# Mutations at the interface of a nanobody with Migration and invasion enhancer 1

The nanobody covers a surface of Migration and invasion enhancer 1 formed by helices and neighbouring loops, where hydrophobic side chains lie among basic, acidic and polar ones. All structures and outcomes described here are computed rather than measured, and real binding may differ.

Target sequence: MVKVEVEYCGTCNFSGQCQLLRQFLLASNPDLEVSCRQGRRGSFEVAIDGQLVHSKLSSLAFPQHASVLDQVQRAQRGESVNTVREEPIKDCILM

Starting nanobody: ELQLVESGGGLVQAGGSLTVSCAASGFTEDVKFSGWSRQAPGKERELVAGIYKDGETFYADTVKGRFTISRDNAKNTLYLQMNSLKPEDTAMYYCARETYSPRDGYNYTYWGQGTQVTVSG

Structure prediction before any mutation:
């Protein structure tokens, strides 16, 4: 079935972030395989069926949980997955 | 109240240099990482440079050798020195800090409002 794999930075204390994402995904999709694995410093890298959909090493952001769920649902339908949306910055241009 | 305030952005000619700064105030939790991300119109946010609590630095390959991150802990200020600037470096530059709360068992990311860097030529 669809497999979600998260590589996270243990020394950064990102395990809690991974557990929250895991709980969110499993709440609506209890049959998912969701794994959290310690890895590179600064990482929070989300892959769905082996395809990377979010990289904190690239963007410095955590992913939006709902966007990860949207891509999981695409994978469940046999569709290709896309890069997820990161947590937005509220209106960044101030004059 | 927690604040991150960027400054120092502006218009600069290709090949030029610019320093952006980020003044932080109100942080009481353990700061694990401070860094700079940038976002150009129509593009995703890109981590550019960072410095961890222990002083280890990170640079994106696209800026390595041209940009230097530094900090002044006494002034609670983060700096990014940008040399040999290219039009491709044009973006809104955002300061970020990551903290860890042992009470919450959770990490918080704080962002500034950004400072615009525009490289012409």
């Amino acid at each position: 079935m669809v497999k979600v794999e998260v590589e996270y930075c243990g020394t950064c204390n990102f395990s809690g972030q991974c557990q929250l994402l895991r709980q969110f995904l499993l709440a609506s999709n209890p049959d998912l395989e969701v794994s959290c694995r310690q890895g590179r410093r600064g990482s929070f890298e989300v892959a769905i069926d082996g395809q990377l959909v979010h990289s904190k090493l690239s963007s410095l952001a955590f992913p939006q949980h709902a966007s990860v769920l949207d891509q999981v649902q695409r994978a469940q339908r046999g569709e290709s997955v896309n890069t997820v949306r990161e947590e937005p910055i509220k209106d960044c241009i101030l004059m | 109240e927690l604040q991150l305030v960027e400054s120092g952005g502006g218009l600069v000619q290709a090949g030029g240099s610019l320093t952006v700064s980020c003044a932080a105030s109100g942080f009481t939790e353990d700061v694990k990482f401070s860094g700079w991300s940038r976002q150009a119109p129509g593009k995703e946010r890109e981590l550019v440079a960072g410095i961890y609590k222990d002083g280890e630095t990170f640079y994106a390959d696209t800026v390595k050798g041209r940009f230097t991150i530094s900090r002044d802990n006494a002034k609670n200020t983060l700096y990014l020195q940008m040399n040999s600037l290219k039009p491709e470096d044009t973006a809104m530059y955002y300061c970020a800090r990551e903290t860890y709360s042992p009470r919450d068992g959770y990490n918080y990311t704080y962002w500034g409002q950004g400072t615009q860097v525009t490289v012409s030529g």

Numbering is sequential along each chain and follows no antibody scheme. In the starting model, the binder's CDR2 meets target Arg41, while CDR3 reaches target Cys12 to Leu20 and Lys56. CDR1 and the framework cover target Leu60, and the framework extends to target Ile89. Each variant is built on and compared with the template, the best design so far.

## 1. Y100N

If Y100N is engineered into this binder, the target is predicted to find it a looser partner. Tyr100 in CDR3 rests against target Asn13, and with the smaller asparagine no reliable complex emerges. The ring probably supplies useful contact surface. Tyrosine stays.

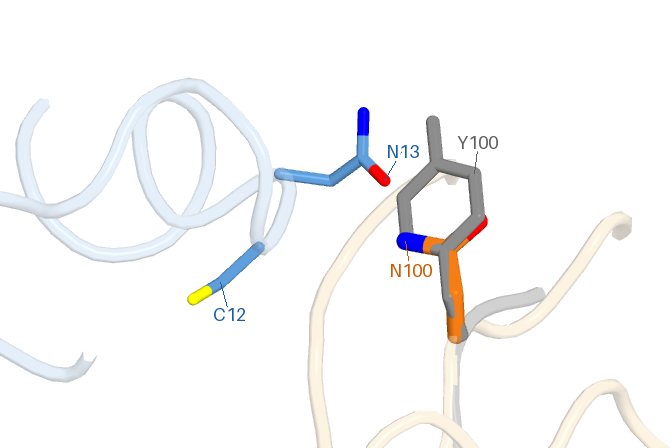
Y100N laid onto the template's pose, with the old side chain gray, the new one orange and target Cys12 and Asn13 blue. These views use one predicted model apiece and draw its polar contacts as dashes; some don't hold up in repeat predictions, and the text doesn't count them.

## 2. T109Y

T109Y reduces predicted target engagement and is dropped. Thr109 in CDR3 only grazes target Lys56 and Phe62, and the tyrosine variant cannot be placed with confidence. There may be too little room for a ring.

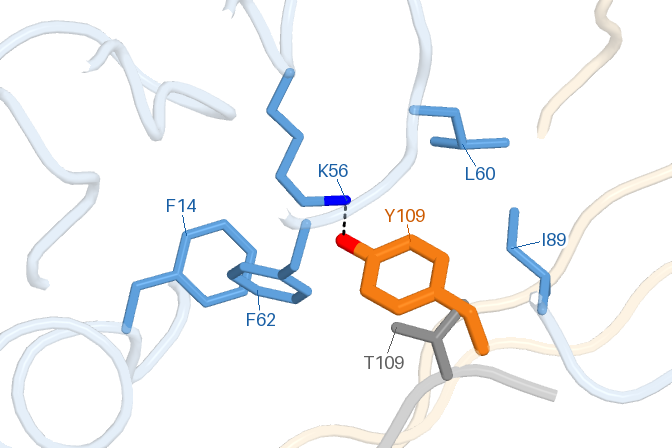
T109Y beside target Phe14, Lys56, Leu60, Phe62 and Ile89.

## 3. F33L and Y52F

F33L and Y52F together yield a far tighter predicted binder, which becomes the template. In CDR1, Phe33 packs against target Leu60, whereas Leu33 only brushes it and target Lys56. In CDR2, Phe52 keeps the tyrosine's contact with target Arg41 and adds target Gly42.

Elsewhere, binder Ser37 and Arg45 gain hydrogen bonds to the backbone of target Ser59 and Glu87, respectively, and binder Phe58 meets target Leu60. The trimmed side chains may let the nanobody settle closer, although this variant cannot separate their contributions.

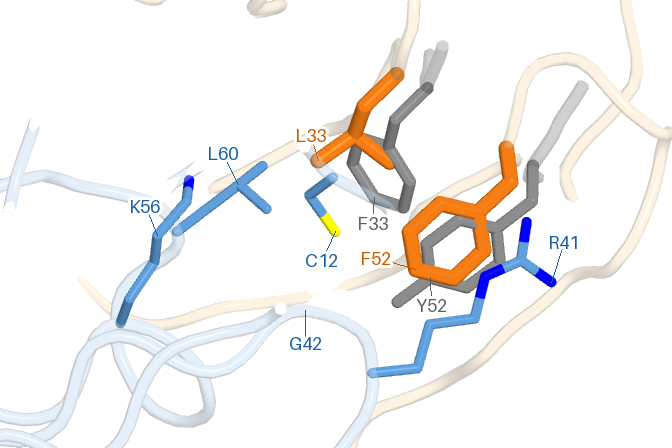
F33L and Y52F with target Cys12, Arg41, Gly42, Lys56 and Leu60.

## 4. Y100H and N107V

With Y100H and N107V in CDR3, modelled binding appears diminished. His100 still contacts target Asn13. Val107 keeps the packing against target Phe14 and the backbone hydrogen bond to target Gln17, and adds target Phe62, but lacks asparagine's hydrogen bond to the target Cys12 backbone. Binder Glu98 and Trp111 also lose packing. Either mutation could be responsible, and neither is kept.

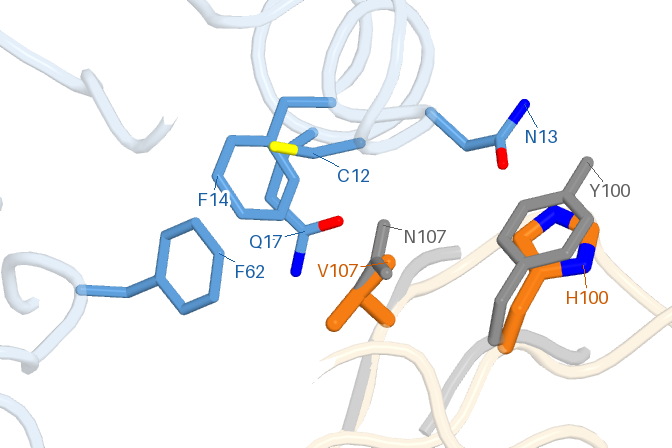
Y100H and N107V with target Cys12, Asn13, Phe14, Gln17 and Phe62.

## 5. G105P and Y106G

Introducing G105P and Y106G into CDR3 is expected to make the nanobody a far looser partner. Tyr106 lies against target Gln17 and Leu20, which glycine scarcely reaches. Position 105 trades a glancing contact with target Gly16 for one with Leu20. Losing the ring and altering loop flexibility may both matter, despite a new contact between binder Gln113 and target Ile93. The template stands.

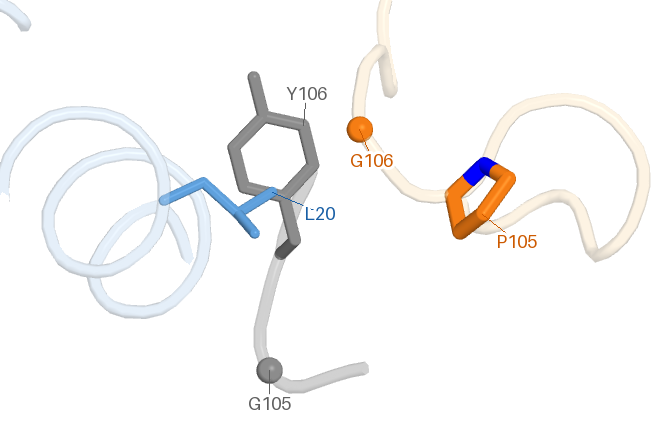
G105P and Y106G near target Leu20, with the template laid onto the variant's pose.

## 6. D54N

The predicted effect of D54N is a large reduction in engagement. The salt bridge from Asp54 in CDR2 to target Arg41 becomes a hydrogen bond. Binder Glu98 also loses packing, and binder Asn107 loses its bond to target Cys12. Since asparagine is nearly the same size, the missing charge is the likely cause. Aspartate is retained.

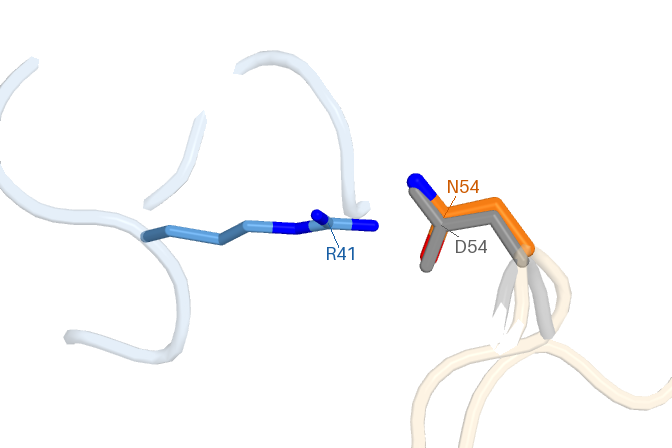
D54N beside target Arg41.

## 7. E56Y and N107Q

E56Y and N107Q, applied to the template, yield a far looser predicted binder with no dependable placement. Tyrosine cannot reproduce the salt bridge from Glu56 in CDR2 to target Arg41, and the longer glutamine may misalign the CDR3 hydrogen bond to target Cys12. Their effects cannot be separated, and both are discarded.

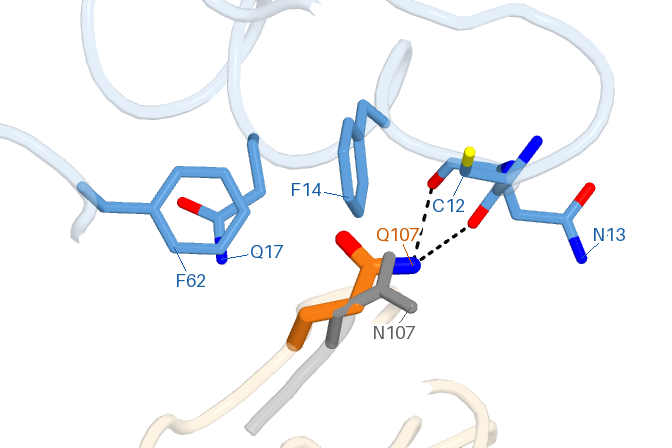
N107Q with target Cys12, Asn13, Phe14, Gln17 and Phe62.

## 8. G35S and F58Y

In the presence of G35S and F58Y, computed binding appears greatly diminished, so the template is unchanged. Gly35 in CDR1 skims target Leu60, and Phe58 in CDR2 packs against it. The variant's binding geometry is uncertain, but added hydroxyl groups may suit this hydrophobic spot poorly.

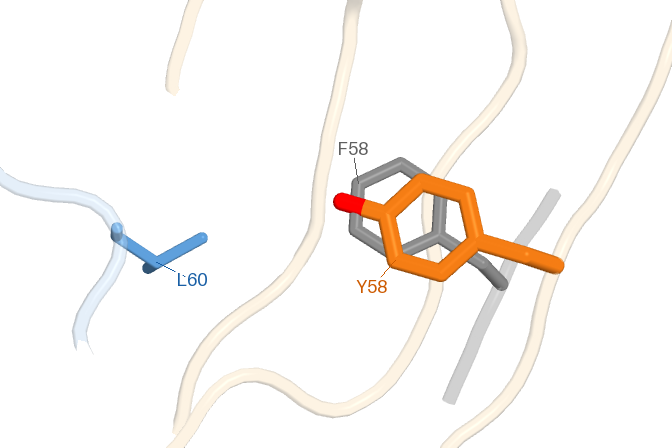
F58Y beside target Leu60.

## 9. Y110Q

If Y110Q is introduced, the target is predicted to find the nanobody a tighter partner, and this variant becomes the template. Neither residue at this CDR3 position contacts the target consistently, so direct contacts do not explain the gain.

Binder Lys32 and Phe52 now pack against target Cys12, and binder Tyr106 shifts from target Gln17 to Gly16. Binder Glu56 and Phe58 lose packing against target Arg41 and Leu60, respectively. An indirect adjustment of the loops is plausible.

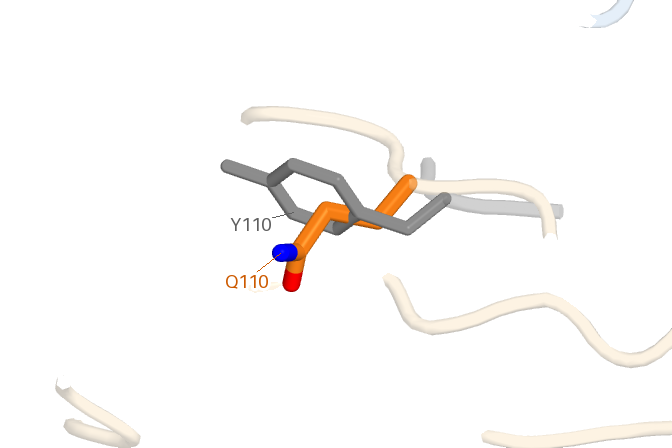
Y110Q, with no target residue close enough to be drawn.

## 10. D54Q

D54Q sharply reduces predicted engagement and is not kept. Glutamine is longer than aspartate and neutral, so it cannot form the salt bridge to target Arg41. No convincing complex is found, consistent with a need for charge here.

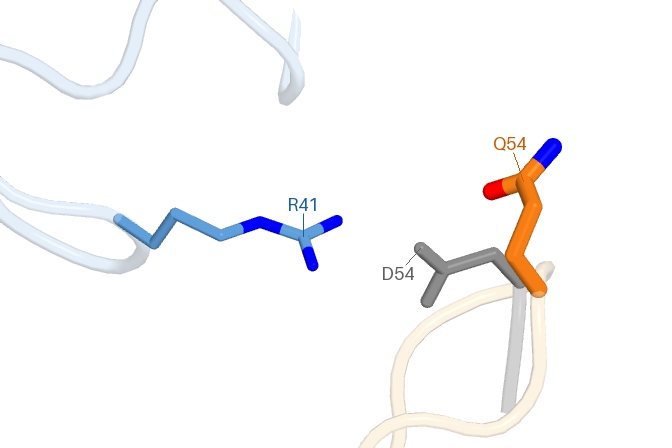
D54Q laid onto the template's pose, beside target Arg41.

## 11. L33F and A96W

L33F and A96W yield a much looser binder in the prediction, and both are dropped. Leu33 lightly touches target Phe14, Lys56 and Leu60, while Ala96 in CDR3 just reaches that same leucine. The variant has no clear placement, perhaps because larger rings crowd this region.

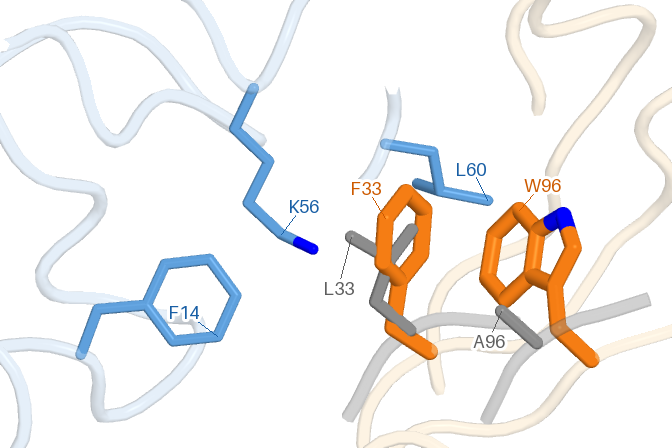
L33F and A96W with target Phe14, Lys56 and Leu60.

## 12. D54I

With D54I, modelled binding appears far weaker, and the template stands. Branched, nonpolar isoleucine offers target Arg41 neither a charge nor a side-chain hydrogen bond in place of the salt bridge. This may be why the complex is poorly defined.

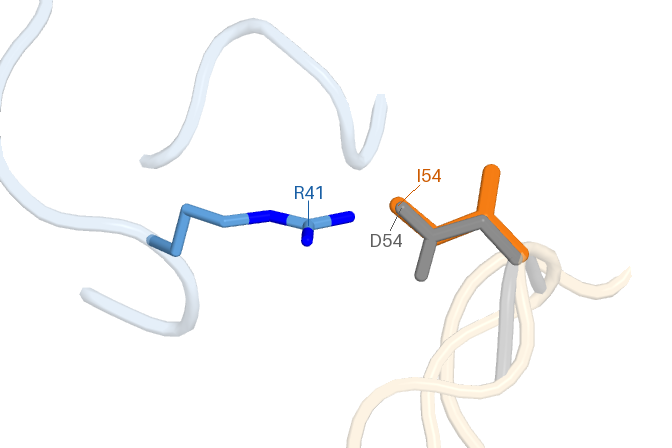
D54I laid onto the template's pose, beside target Arg41.

## 13. F52Y

Restoring the starting tyrosine with F52Y is expected to make a looser partner. Phe52 packs against target Cys12, Arg41 and Gly42. Tyr52 keeps the arginine contact and hydrogen bonds to the glycine backbone, but loses the cysteine. Binder Lys32 also loses target Cys12 and Asn13, although other contacts form elsewhere. The added hydrogen bond apparently does not repay the disturbed packing, and phenylalanine stays.

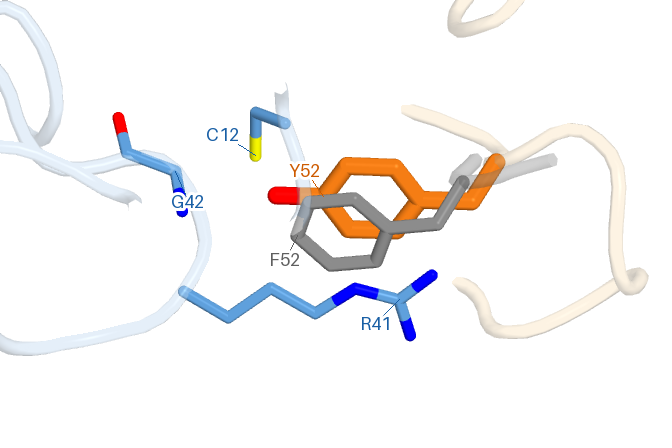
F52Y with target Cys12, Arg41 and Gly42.

## 14. L33Y and E98V

Predicted engagement falls far below the template's with L33Y and E98V, and neither is retained. Glu98 in CDR3 forms a salt bridge with target Lys56 and packs against target Phe14 and Phe62. Valine removes the charge, while tyrosine adds bulk where Leu33 makes only light contact. Either could explain why the variant cannot be positioned reliably.

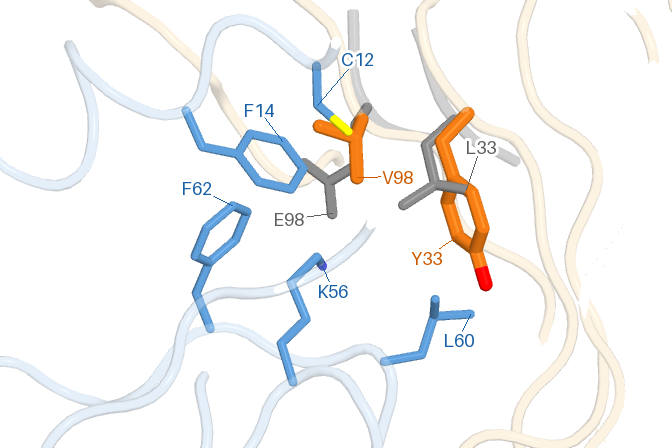
L33Y and E98V laid onto the template's pose, with target Cys12, Phe14, Lys56, Leu60 and Phe62.

## 15. D54T

D54T yields a far looser predicted binder and is set aside. The salt bridge to target Arg41 is no longer possible, and the binding geometry is unresolved. A small polar side chain seems no substitute for the carboxylate.

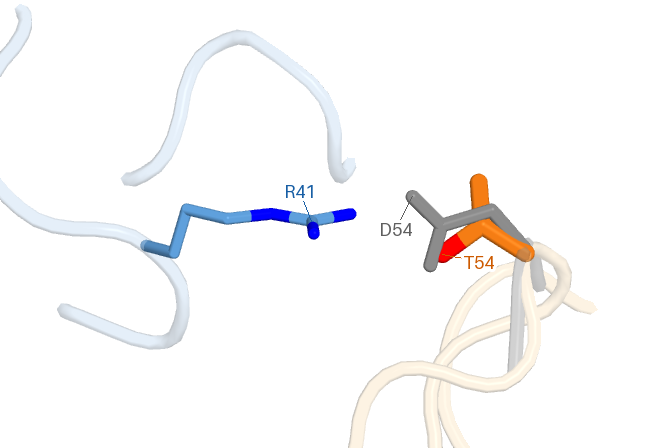
D54T laid onto the template's pose, beside target Arg41.

## 16. E98V

In the presence of E98V alone, computed binding appears greatly diminished, with no trustworthy complex. Glu98 lies near the like charge of target Glu87, but its salt bridge to target Lys56 and its reach to target Phe14 and Phe62 probably outweigh that repulsion. The template keeps glutamate.

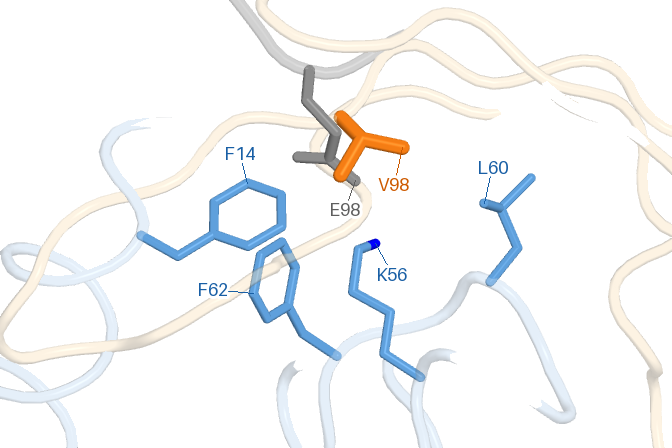
E98V laid onto the template's pose, with target Phe14, Lys56, Leu60 and Phe62.

## 17. K32I and Y100K

If K32I and Y100K are introduced, the nanobody is predicted to be a far looser partner. In CDR1, Ile32 preserves lysine's packing against target Cys12 but loses its hydrogen bond to target Asn13. Lys100 only grazes that asparagine, where tyrosine packs against it. Both mutations may loosen the hold on this target loop, and neither is carried forward.

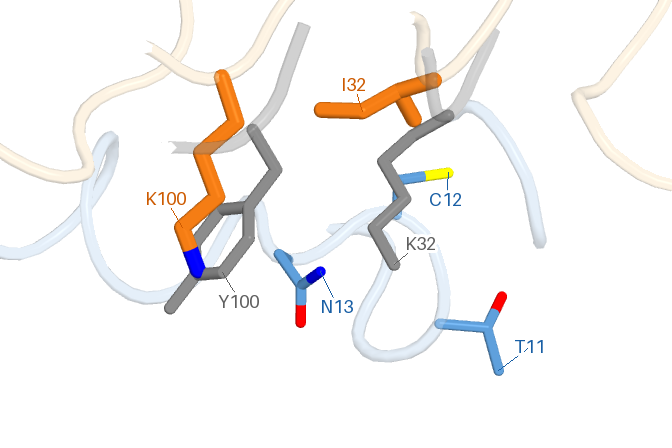
K32I and Y100K with target Thr11, Cys12 and Asn13.

## 18. Y100H

Y100H alone reduces predicted engagement, so tyrosine remains. Histidine still lies against target Asn13, and binder Leu47 gains contact with target Ser59. The contacts do not explain the decline, although the larger tyrosine ring may fit better.

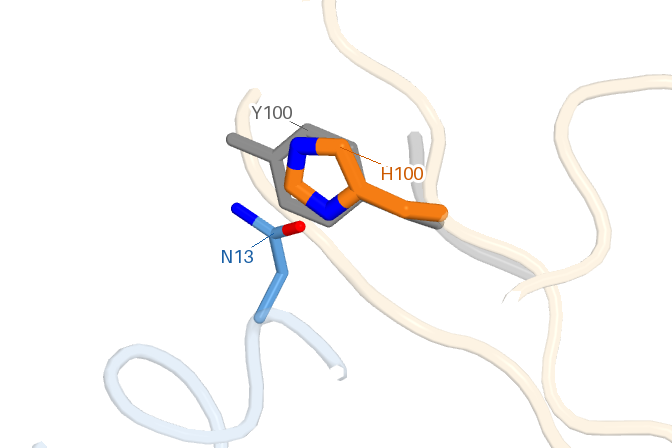
Y100H beside target Asn13.

## 19. L33F

L33F, applied by itself, yields a far looser predicted binder and is rejected. Leucine's light contacts with target Phe14, Lys56 and Leu60 give way to an uncertain complex. This reversal isolates the value of Leu33 in the template and suggests that an aromatic ring obstructs close approach.

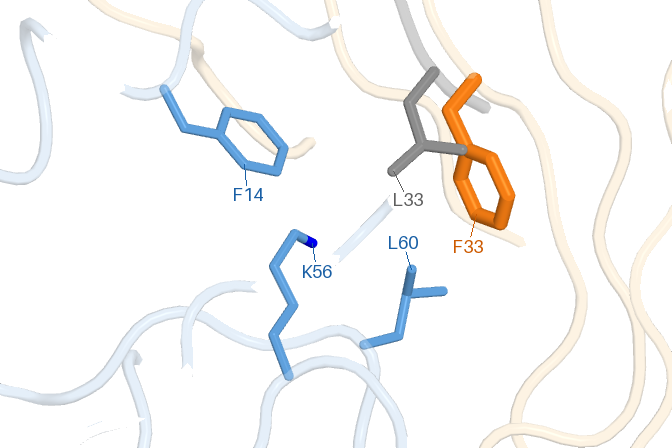
L33F with target Phe14, Lys56 and Leu60.

## The best design and what the target favors

The best design carries F33L, Y52F and Y110Q. It has a confidently modelled interface and is predicted to bind far better than the starting nanobody.

Final sequence: ELQLVESGGGLVQAGGSLTVSCAASGFTEDVKLSGWSRQAPGKERELVAGIFKDGETFYADTVKGRFTISRDNAKNTLYLQMNSLKPEDTAMYYCARETYSPRDGYNYTQWGQGTQVTVSG

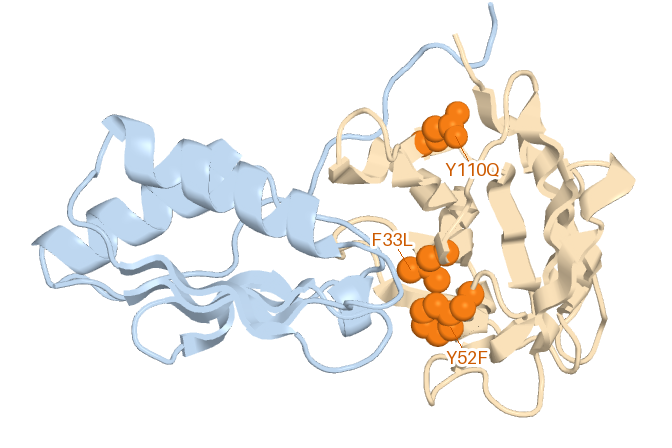
The whole final complex, with the target pale blue, the binder pale orange and the side chains that differ from the start as orange spheres.

The predictions favor acidic binder residues opposite the target's basic ones, most clearly Asp54 at target Arg41 and Glu98 at target Lys56. Every neutral replacement tried at these positions fares far worse. Single mutations also support leucine at binder position 33, phenylalanine at 52, tyrosine at 100 against target Asn13 and, probably indirectly, glutamine at 110.

Support for binder Lys32, Glu56 and Asn107 as polar partners, and for Tyr106 against target Leu20, is less certain because they are changed only in pairs. Framework Ser37, Arg45, Leu47 and Trp111 hold the target segments around Leu60 and Ile89 in the model but are not varied.

The predictions disfavor neutralizing the salt bridges, replacing the tyrosines that face the target, and adding aromatic bulk at binder positions 33 and 109. Near target Lys56 and Leu60, they favor modest side chains that leave room for the two surfaces to meet.